# Side-chain replacements in a minibinder against a Bacillota PRD domain-containing protein

Target, a PRD domain-containing protein from Bacillota: MNAESETATDQNLAYEITDIVKEIEDIVKAYYHTEFDESSLNYYRFITHLKFFAQRLLSGKHYDDEDDDLLNTLQKRYADAYRCTEEVKAFIAKKYHYEISGTELLYLTVHIKRLVKNL

Starting minibinder: MISEEILELFEEFVEFMFDVAEDVEDKNKNKEEVDDIALEYLSEALRALKEGDEEEIKEVFIEFYRKLISL

A model of the two together, with the target as the first chain:
């Protein structure tokens, strides 16, 4: 493999990660009808998590899910954040043909809940 | 059937997990590793929750904390 080919591939991955992060962020903003404080620690942590999520998505990494009913029960305890995460799940499935695992969905839901806690 | 008490313990774990990760990130620059560890231990806590095993959930709390403070 030559370095030029790997460098171009790395740039394409960086653009794809940025696109995925922006698309998810836009869904969350639209769901809550708000802008987020980009200087806040919760915003920084949310965006950082989305970057790592996007990396897992693009690499095809999956976690095994054992019980959809359990995960749905837990996500419903997080109310509005759970519903927002379901919109993200649907978008990612439609555009990227990737089924977000239940563990990833819960993790994302908690990030969103903490991001929007003070709205 | 998972009791309300065990569900509340699990939710306390999740809040603890985020609080510890926040503190470690402020002291340490290993954000990708913290994200991976949090996801891994959340998966382990979910397994323990499915079995209704309160002591295992508490053990996941302890091991998560030990892992993160060792970074």
């Amino acid at each position: 493999m030559n370095a030029e080919s790997e460098t171009a591939t790395d740039q394409n991955l960086a653009y794809e990660i940025t696109d995925i992060v922006k698309e998810i962020e836009d869904i969350v903003k639209a769901y809550y009808h708000t802008e987020f404080d980009e200087s806040s620690l919760n915003y920084y942590r949310f965006i950082t998590h989305l970057k790592f999520f996007a990396q897992r998505l693009l690499s095809g990494k999956h976690y095994d899910d054992e019980d959809d009913d359990l995960l749905n029960t837990l996500q419903k305890r997080y109310a509005d954040a759970y519903r927002c995460t379901e919109e993200v799940k649907a978008f990612i499935a439609k555009k990227y043909h990737y089924e977000i695992s239940g563990t990833e969905l819960l993790y994302l839901t908690v990030h969103i809940k903490r991001l929007v806690k003070n709205l | 059937m998972i009791s309300e008490e065990i569900l509340e313990l699990f939710e306390e774990f999740v809040e603890f997990m985020f609080d510890v990760a926040e503190d470690v990130e402020d002291k340490n620059k290993n954000k990708e590793e913290v994200d991976d560890i949090a996801l891994e231990y959340l998966s382990e806590a979910l397994r323990a929750l499915k079995e209704g095993d309160e002591e295992e959930i508490k053990e996941v709390f302890i091991e998560f904390y030990r892992k993160l403070i060792s970074l």

All structures and effects on binding described here were computed, and none was tested experimentally.

## p.Glu25His and p.Leu46Phe

Combining p.Glu25His and p.Leu46Phe was predicted to be severely damaging relative to the starting design, the initial reference. Binder Glu25 (helix 1) had formed a salt bridge with target Arg45, while Leu46 (helix 2) had rested against target Leu71, Thr103 and Leu106. The variant could not be placed reliably, so charge loss and crowding by phenylalanine both remained possible causes.

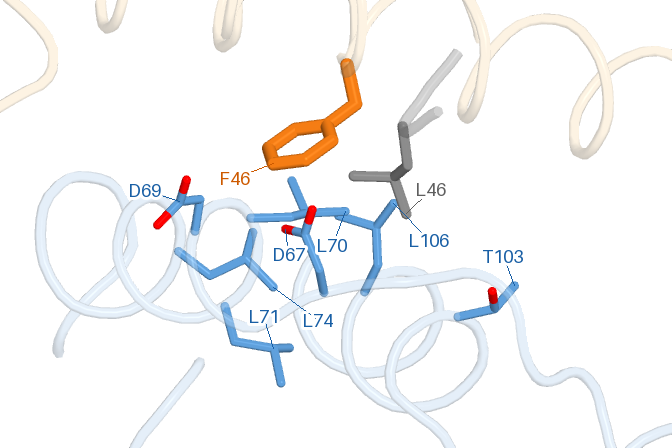
The p.Leu46Phe site near target Leu71, Thr103 and Leu106, with the old side chain gray, the new one orange and target residues blue. These views use one predicted model apiece and draw its polar contacts as dashes; the text counts only contacts that most of the models share.

## p.Glu22Leu and p.Leu42Phe

With p.Glu22Leu and p.Leu42Phe, the modelled interface deteriorated. Leucine at helix 1 position 22 touched target Leu41 and Arg45 but could not reproduce glutamate's salt bridges to target Arg45 and Arg114. In helix 2, Phe42 retained target Leu106 and Tyr107 while exchanging Thr103 for Val110. The new nonpolar contacts may not have compensated for the lost charge pairing.

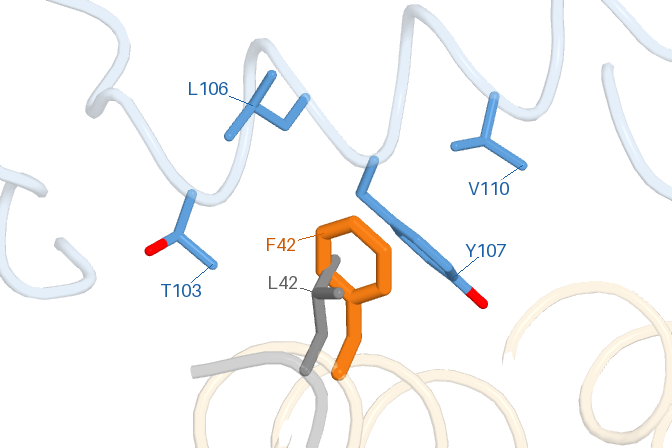
The p.Leu42Phe site with target Thr103, Leu106, Tyr107 and Val110.

## p.Glu11Leu and p.Leu46Ile

The pair p.Glu11Leu and p.Leu46Ile was predicted to be advantageous and was carried forward in the new reference. Binder Glu11 (helix 1) had engaged only target Arg77, whereas leucine nestled among target Thr73, Leu74, Arg77 and Tyr78. Binder Glu8 took over the salt bridge to Arg77. Ile46 kept target Thr103 and Leu106 and traded Leu71 for Leu70. Fuller nonpolar burial at position 11 was a plausible explanation, although neither replacement was examined alone.

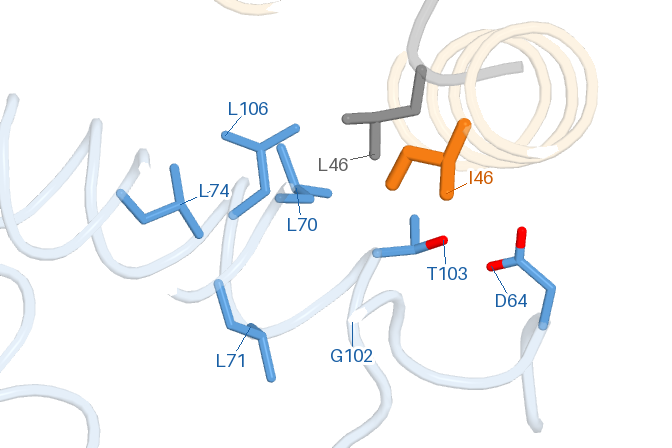
The p.Leu46Ile site with target Leu70, Leu71, Leu74, Thr103 and Leu106.

## p.Leu11Lys and p.Leu39Gln

Predicted binding diminished sharply with p.Leu11Lys and p.Leu39Gln, and no dependable complex emerged. Binder Leu11 had covered the patch around target Leu74 and Tyr78, and Leu39 (helix 2) had lain among target Arg56, Tyr63, Glu104 and Tyr107. Polar replacements probably weakened this packing, and lysine may also have been repelled by target Arg77.

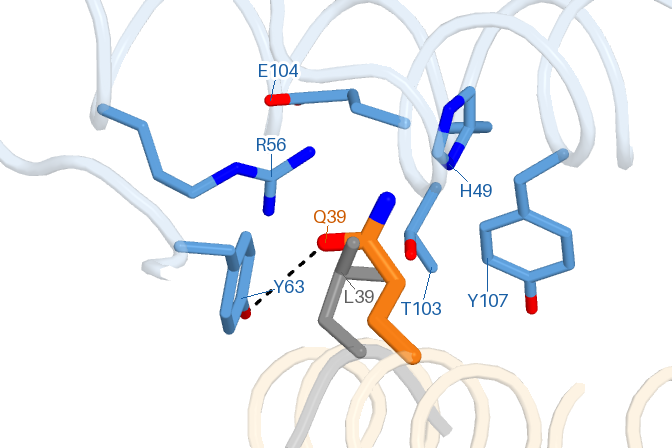
The p.Leu39Gln site with target Arg56, Tyr63, Glu104 and Tyr107.

## p.Asp26Glu and p.Ile46His

The variant carrying p.Asp26Glu and p.Ile46His was predicted to be damaging. Lengthening the acid at helix 1 position 26 reduced its salt bridge with target Arg45 to a glancing contact. Binder His46 hydrogen-bonded to target Asp67 and Thr103 but lost isoleucine's contact with target Leu106. Those polar bonds may have been a poor exchange for aliphatic packing.

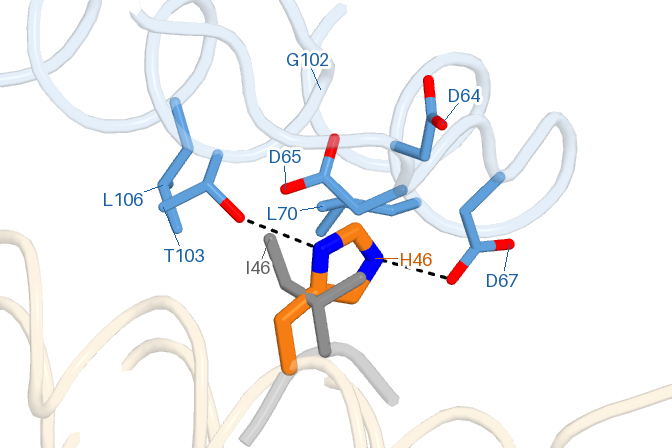
The p.Ile46His site with target Asp65, Asp67, Leu70, Thr103 and Leu106.

## p.Phe10Asn and p.Leu39Gln

Introducing p.Phe10Asn with p.Leu39Gln greatly diminished predicted binding and left the binder's position uncertain. Binder Phe10 (helix 1) had leaned on target Leu70 and Leu106, a greasy surface poorly matched by a small amide. Binder Leu39, with its contacts to target Tyr63 and Tyr107, was removed too, so the loss could not be assigned to either position.

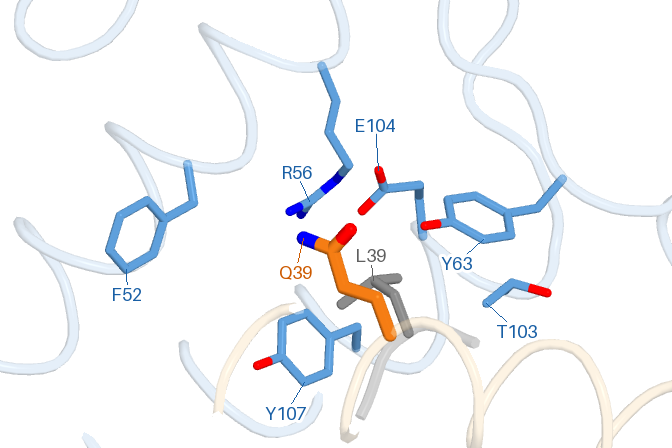
The p.Leu39Gln variant overlaid on the reference pose, with target Arg56, Tyr63, Glu104 and Tyr107.

## p.Leu7Lys and p.Arg47Lys

Together, p.Leu7Lys and p.Arg47Lys were predicted to be tolerated, with little change, and the reference was kept. In helix 1, Leu7 had touched target Asp69, Leu70 and Thr73; lysine instead reached target Leu74, presumably through its aliphatic stem. Binder Arg47 (helix 2) had only grazed target Asp64, and Lys47 found no lasting partner, suggesting a peripheral position.

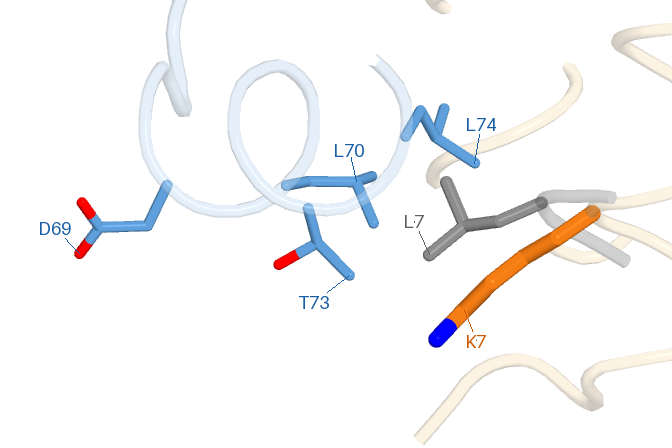
The p.Leu7Lys site with target Asp69, Leu70, Thr73 and Leu74.

## p.Phe18Asn and p.Glu32Arg

The modelled interface deteriorated markedly with p.Phe18Asn and p.Glu32Arg. Binder Phe18 (helix 1) had spanned target Tyr107, Val110, His111 and Arg114, of which asparagine retained only Arg114. Binder Asp35 also lost its hydrogen bond to Tyr107. Arg32 (helix 2) preserved glutamate's contact with target Phe52 and added a hydrogen bond to target Gln55. Uncovering Tyr107 and Val110 seemed the likelier cause, though a positive charge near target Arg56 could have contributed.

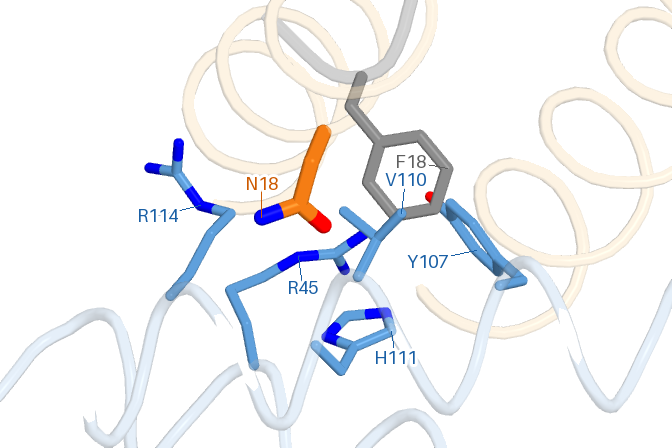
The p.Phe18Asn site with target Tyr107, Val110, His111 and Arg114.

## p.Arg47Trp and p.Lys50Asn

The replacements p.Arg47Trp and p.Lys50Asn were predicted to be strongly damaging, and the binder adopted a different pose. These helix 2 positions had faced target Asp64 and Asp67, respectively. Trp47 now lay against target Tyr44, Arg45 and Thr48, and Asn50 against target Phe52. An exposed tryptophan may have favored a competing docking arrangement.

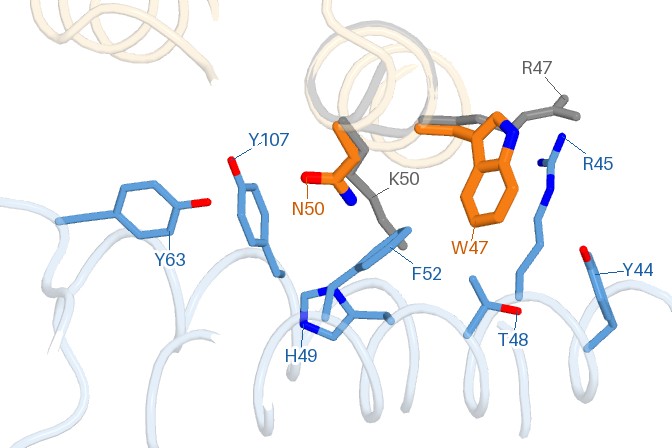
The p.Lys50Asn and p.Arg47Trp sites, with the old binder overlaid on the new pose near target Tyr44, Arg45, Thr48 and Phe52.

## p.Leu7Arg and p.Leu11Glu

Pairing p.Leu7Arg with p.Leu11Glu was predicted to diminish binding. Of leucine's target partners, binder Arg7 kept only Thr73. Glu11 regained its salt bridge with target Arg77 and touched Leu74, but gave up target Thr73 and Tyr78, while binder Glu8 lost its own bridge. This was consistent with a nonpolar preference at position 11, although Arg7 may have shared responsibility.

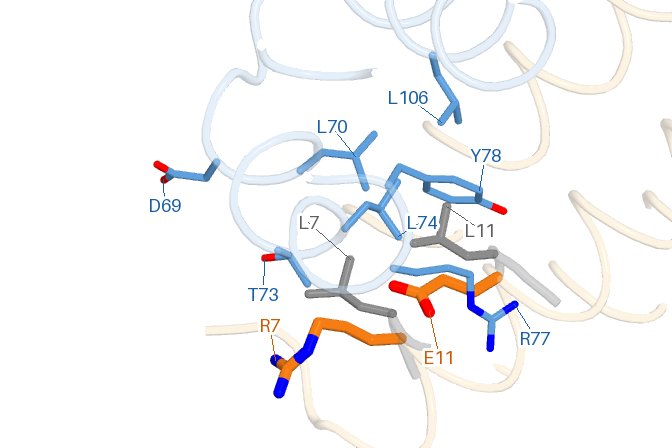
The p.Leu11Glu and p.Leu7Arg sites with target Thr73, Leu74, Arg77 and Tyr78.

## p.Leu11Lys and p.Ala38Lys

For p.Leu11Lys with p.Ala38Lys, the predicted damage was severe, and no trustworthy pose was obtained. Lysine again displaced binder Leu11 from its site beside target Leu74 and Arg77. Binder Ala38 (helix 2) had sat against target Tyr107, where a long, charged side chain might not fit.

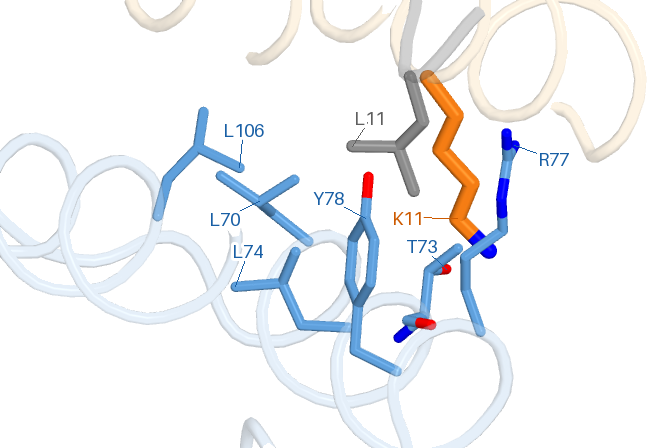
The p.Leu11Lys variant overlaid on the reference pose, with target Thr73, Leu74, Arg77 and Tyr78.

## p.Val14Thr and p.Phe18Val

The modelled interface fared about equally with p.Val14Thr and p.Phe18Val, which were not carried forward. In helix 1, Thr14 maintained the contact that the similarly shaped valine had made with target Leu106. Binder Val18 relinquished target His111 and Arg114 but, unlike asparagine, still covered Tyr107 and Val110. Binder Glu22 gained hydrogen bonds to target Tyr107 and His111, perhaps offsetting the lost salt bridges to target Arg45 and Arg114.

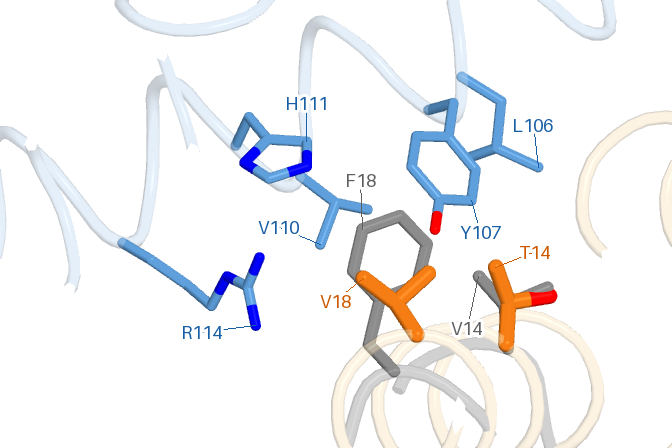
The p.Phe18Val and p.Val14Thr sites with target Leu106, Tyr107, Val110, His111 and Arg114.

## p.Asp35Trp and p.Ile46Tyr

A large predicted loss of binding accompanied p.Asp35Trp and p.Ile46Tyr. Binder Asp35 (helix 2) had hydrogen-bonded to target His49 and Tyr107 and formed a salt bridge with target Arg56. Tryptophan stayed beside His49, Phe52 and Tyr107 and reached His111, but made none of those polar bonds. Binder Tyr46, like histidine, lost target Leu106. Both the broken polar network and the ring at position 46 were plausible causes.

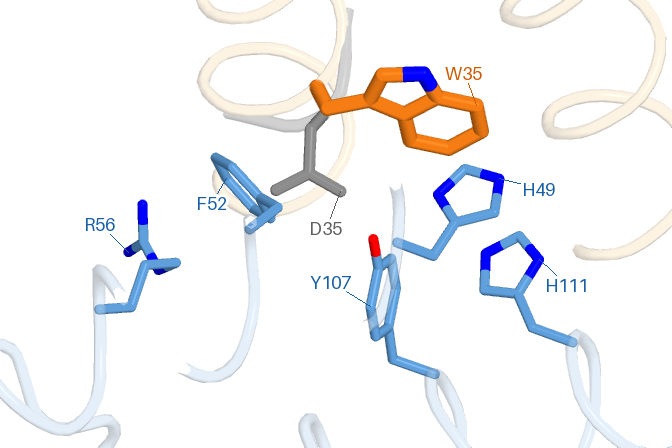
The p.Asp35Trp site with target His49, Phe52, Arg56, Tyr107 and His111.

## p.Leu7Gln and p.Glu12Ala

The combination of p.Leu7Gln and p.Glu12Ala was predicted to be damaging. Binder Gln7 hydrogen-bonded to target Thr73 but abandoned target Asp69 and Leu70. Binder Glu12 (helix 1) had merely brushed target Arg77, and alanine made no persistent contact. Because Lys7 had been tolerated despite shedding the same partners, the contacts did not clearly explain this result.

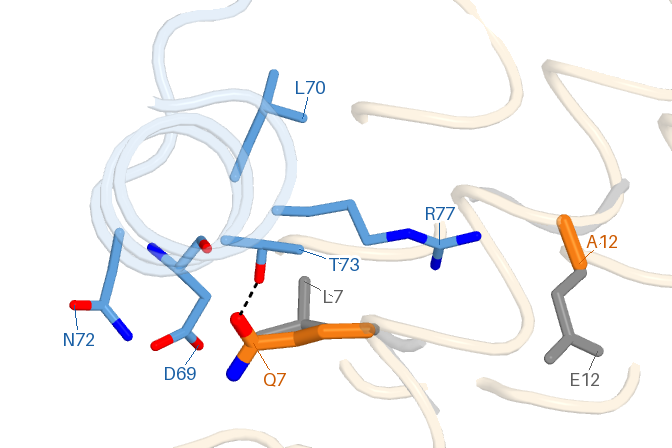
The p.Leu7Gln and p.Glu12Ala sites with target Asp69, Leu70, Thr73 and Arg77.

## p.Lys31Pro and p.Lys50Asn

Together, p.Lys31Pro and p.Lys50Asn were predicted to boost binding, and this variant became the reference. Early in helix 2, Lys31 had contacted target Tyr44 and Phe52; proline instead met target Thr48 and Phe52. Its compact ring may have suited that surface and steadied the start of the helix. Binder Asn50 only skimmed target Glu66 and Asp67, where lysine had leaned on Asp67. Credit could not be divided, but Asn50 evidently did not force the altered pose seen alongside Trp47.

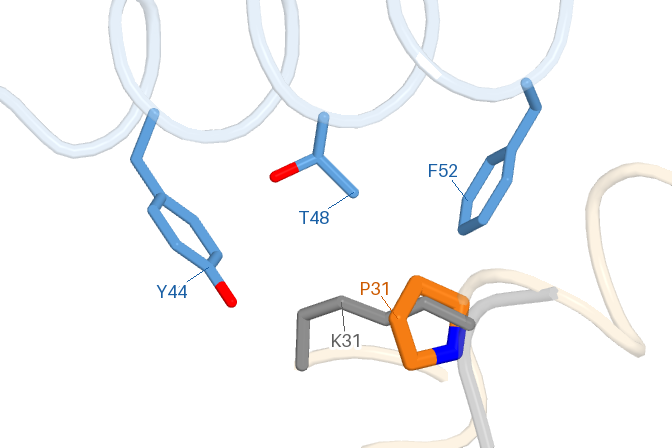
The p.Lys31Pro site with target Tyr44, Thr48 and Phe52.

## p.Ser43Ala and p.Asn50Gln

With p.Ser43Ala and p.Asn50Gln, the modelled interface deteriorated substantially. Binder Ser43 (helix 2) had contacted target Tyr63 and Thr103 and hydrogen-bonded to Asp65; alanine kept only a marginal contact with Thr103. Binder Gln50 made fuller contact than asparagine, reaching target Asp67 and Leu70, while binder Glu4 lost its salt bridge to target Lys76. Removing the hydroxyl that held the target's Asp65 loop seemed the more likely cause.

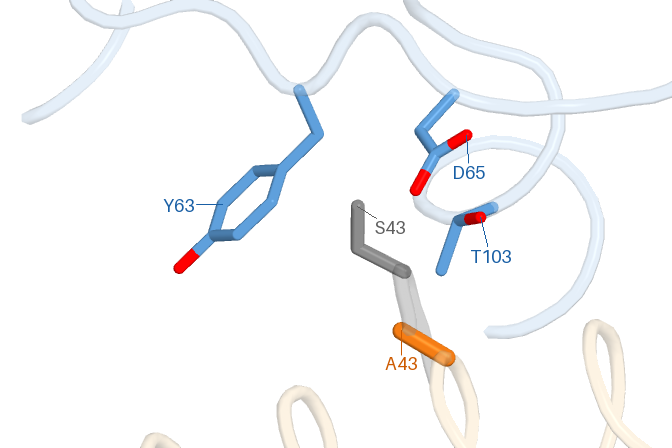
The p.Ser43Ala site with target Tyr63, Asp65 and Thr103.

## Final design and predicted preferences of the target

The best design carried p.Glu11Leu, p.Lys31Pro, p.Leu46Ile and p.Lys50Asn. Its interface was modelled with confidence, and it was predicted to bind better than the starting design.

Final minibinder: MISEEILELFLEFVEFMFDVAEDVEDKNKNPEEVDDIALEYLSEAIRALNEGDEEEIKEVFIEFYRKLISL

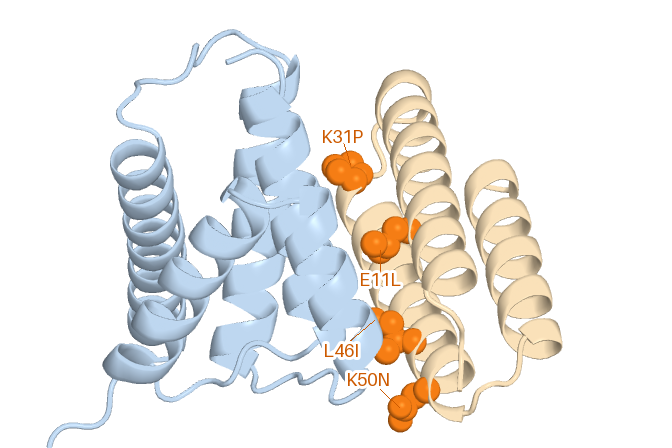
The final complex, with the target pale blue, the binder pale orange and side chains that differ from the start as orange spheres.

Since replacements were made in pairs, preferences at single positions remained inferences. The predictions favored a nonpolar core: binder Leu11 against target Leu74 and Tyr78, Phe10 and aliphatic Ile46 against target Leu70, phenylalanine or valine at position 18 over target Tyr107 and Val110, and Leu39 beside target Tyr63 and Tyr107. Small residues appeared to suit binder positions 31 (proline, against target Phe52) and 38 (alanine, against target Tyr107).

Around this core, the predictions favored retaining specific polar partners: binder Glu22 and Asp26 for target Arg45, Glu15 and Glu22 for target Arg114, Asp35 for target His49, Arg56 and Tyr107, and Ser43 for target Asp65. They disfavored variants with charged residues at binder positions 11 or 38, amides at 10, 18 or 39, aromatic rings at 35, 42 or 46, or tryptophan at the peripheral position 47.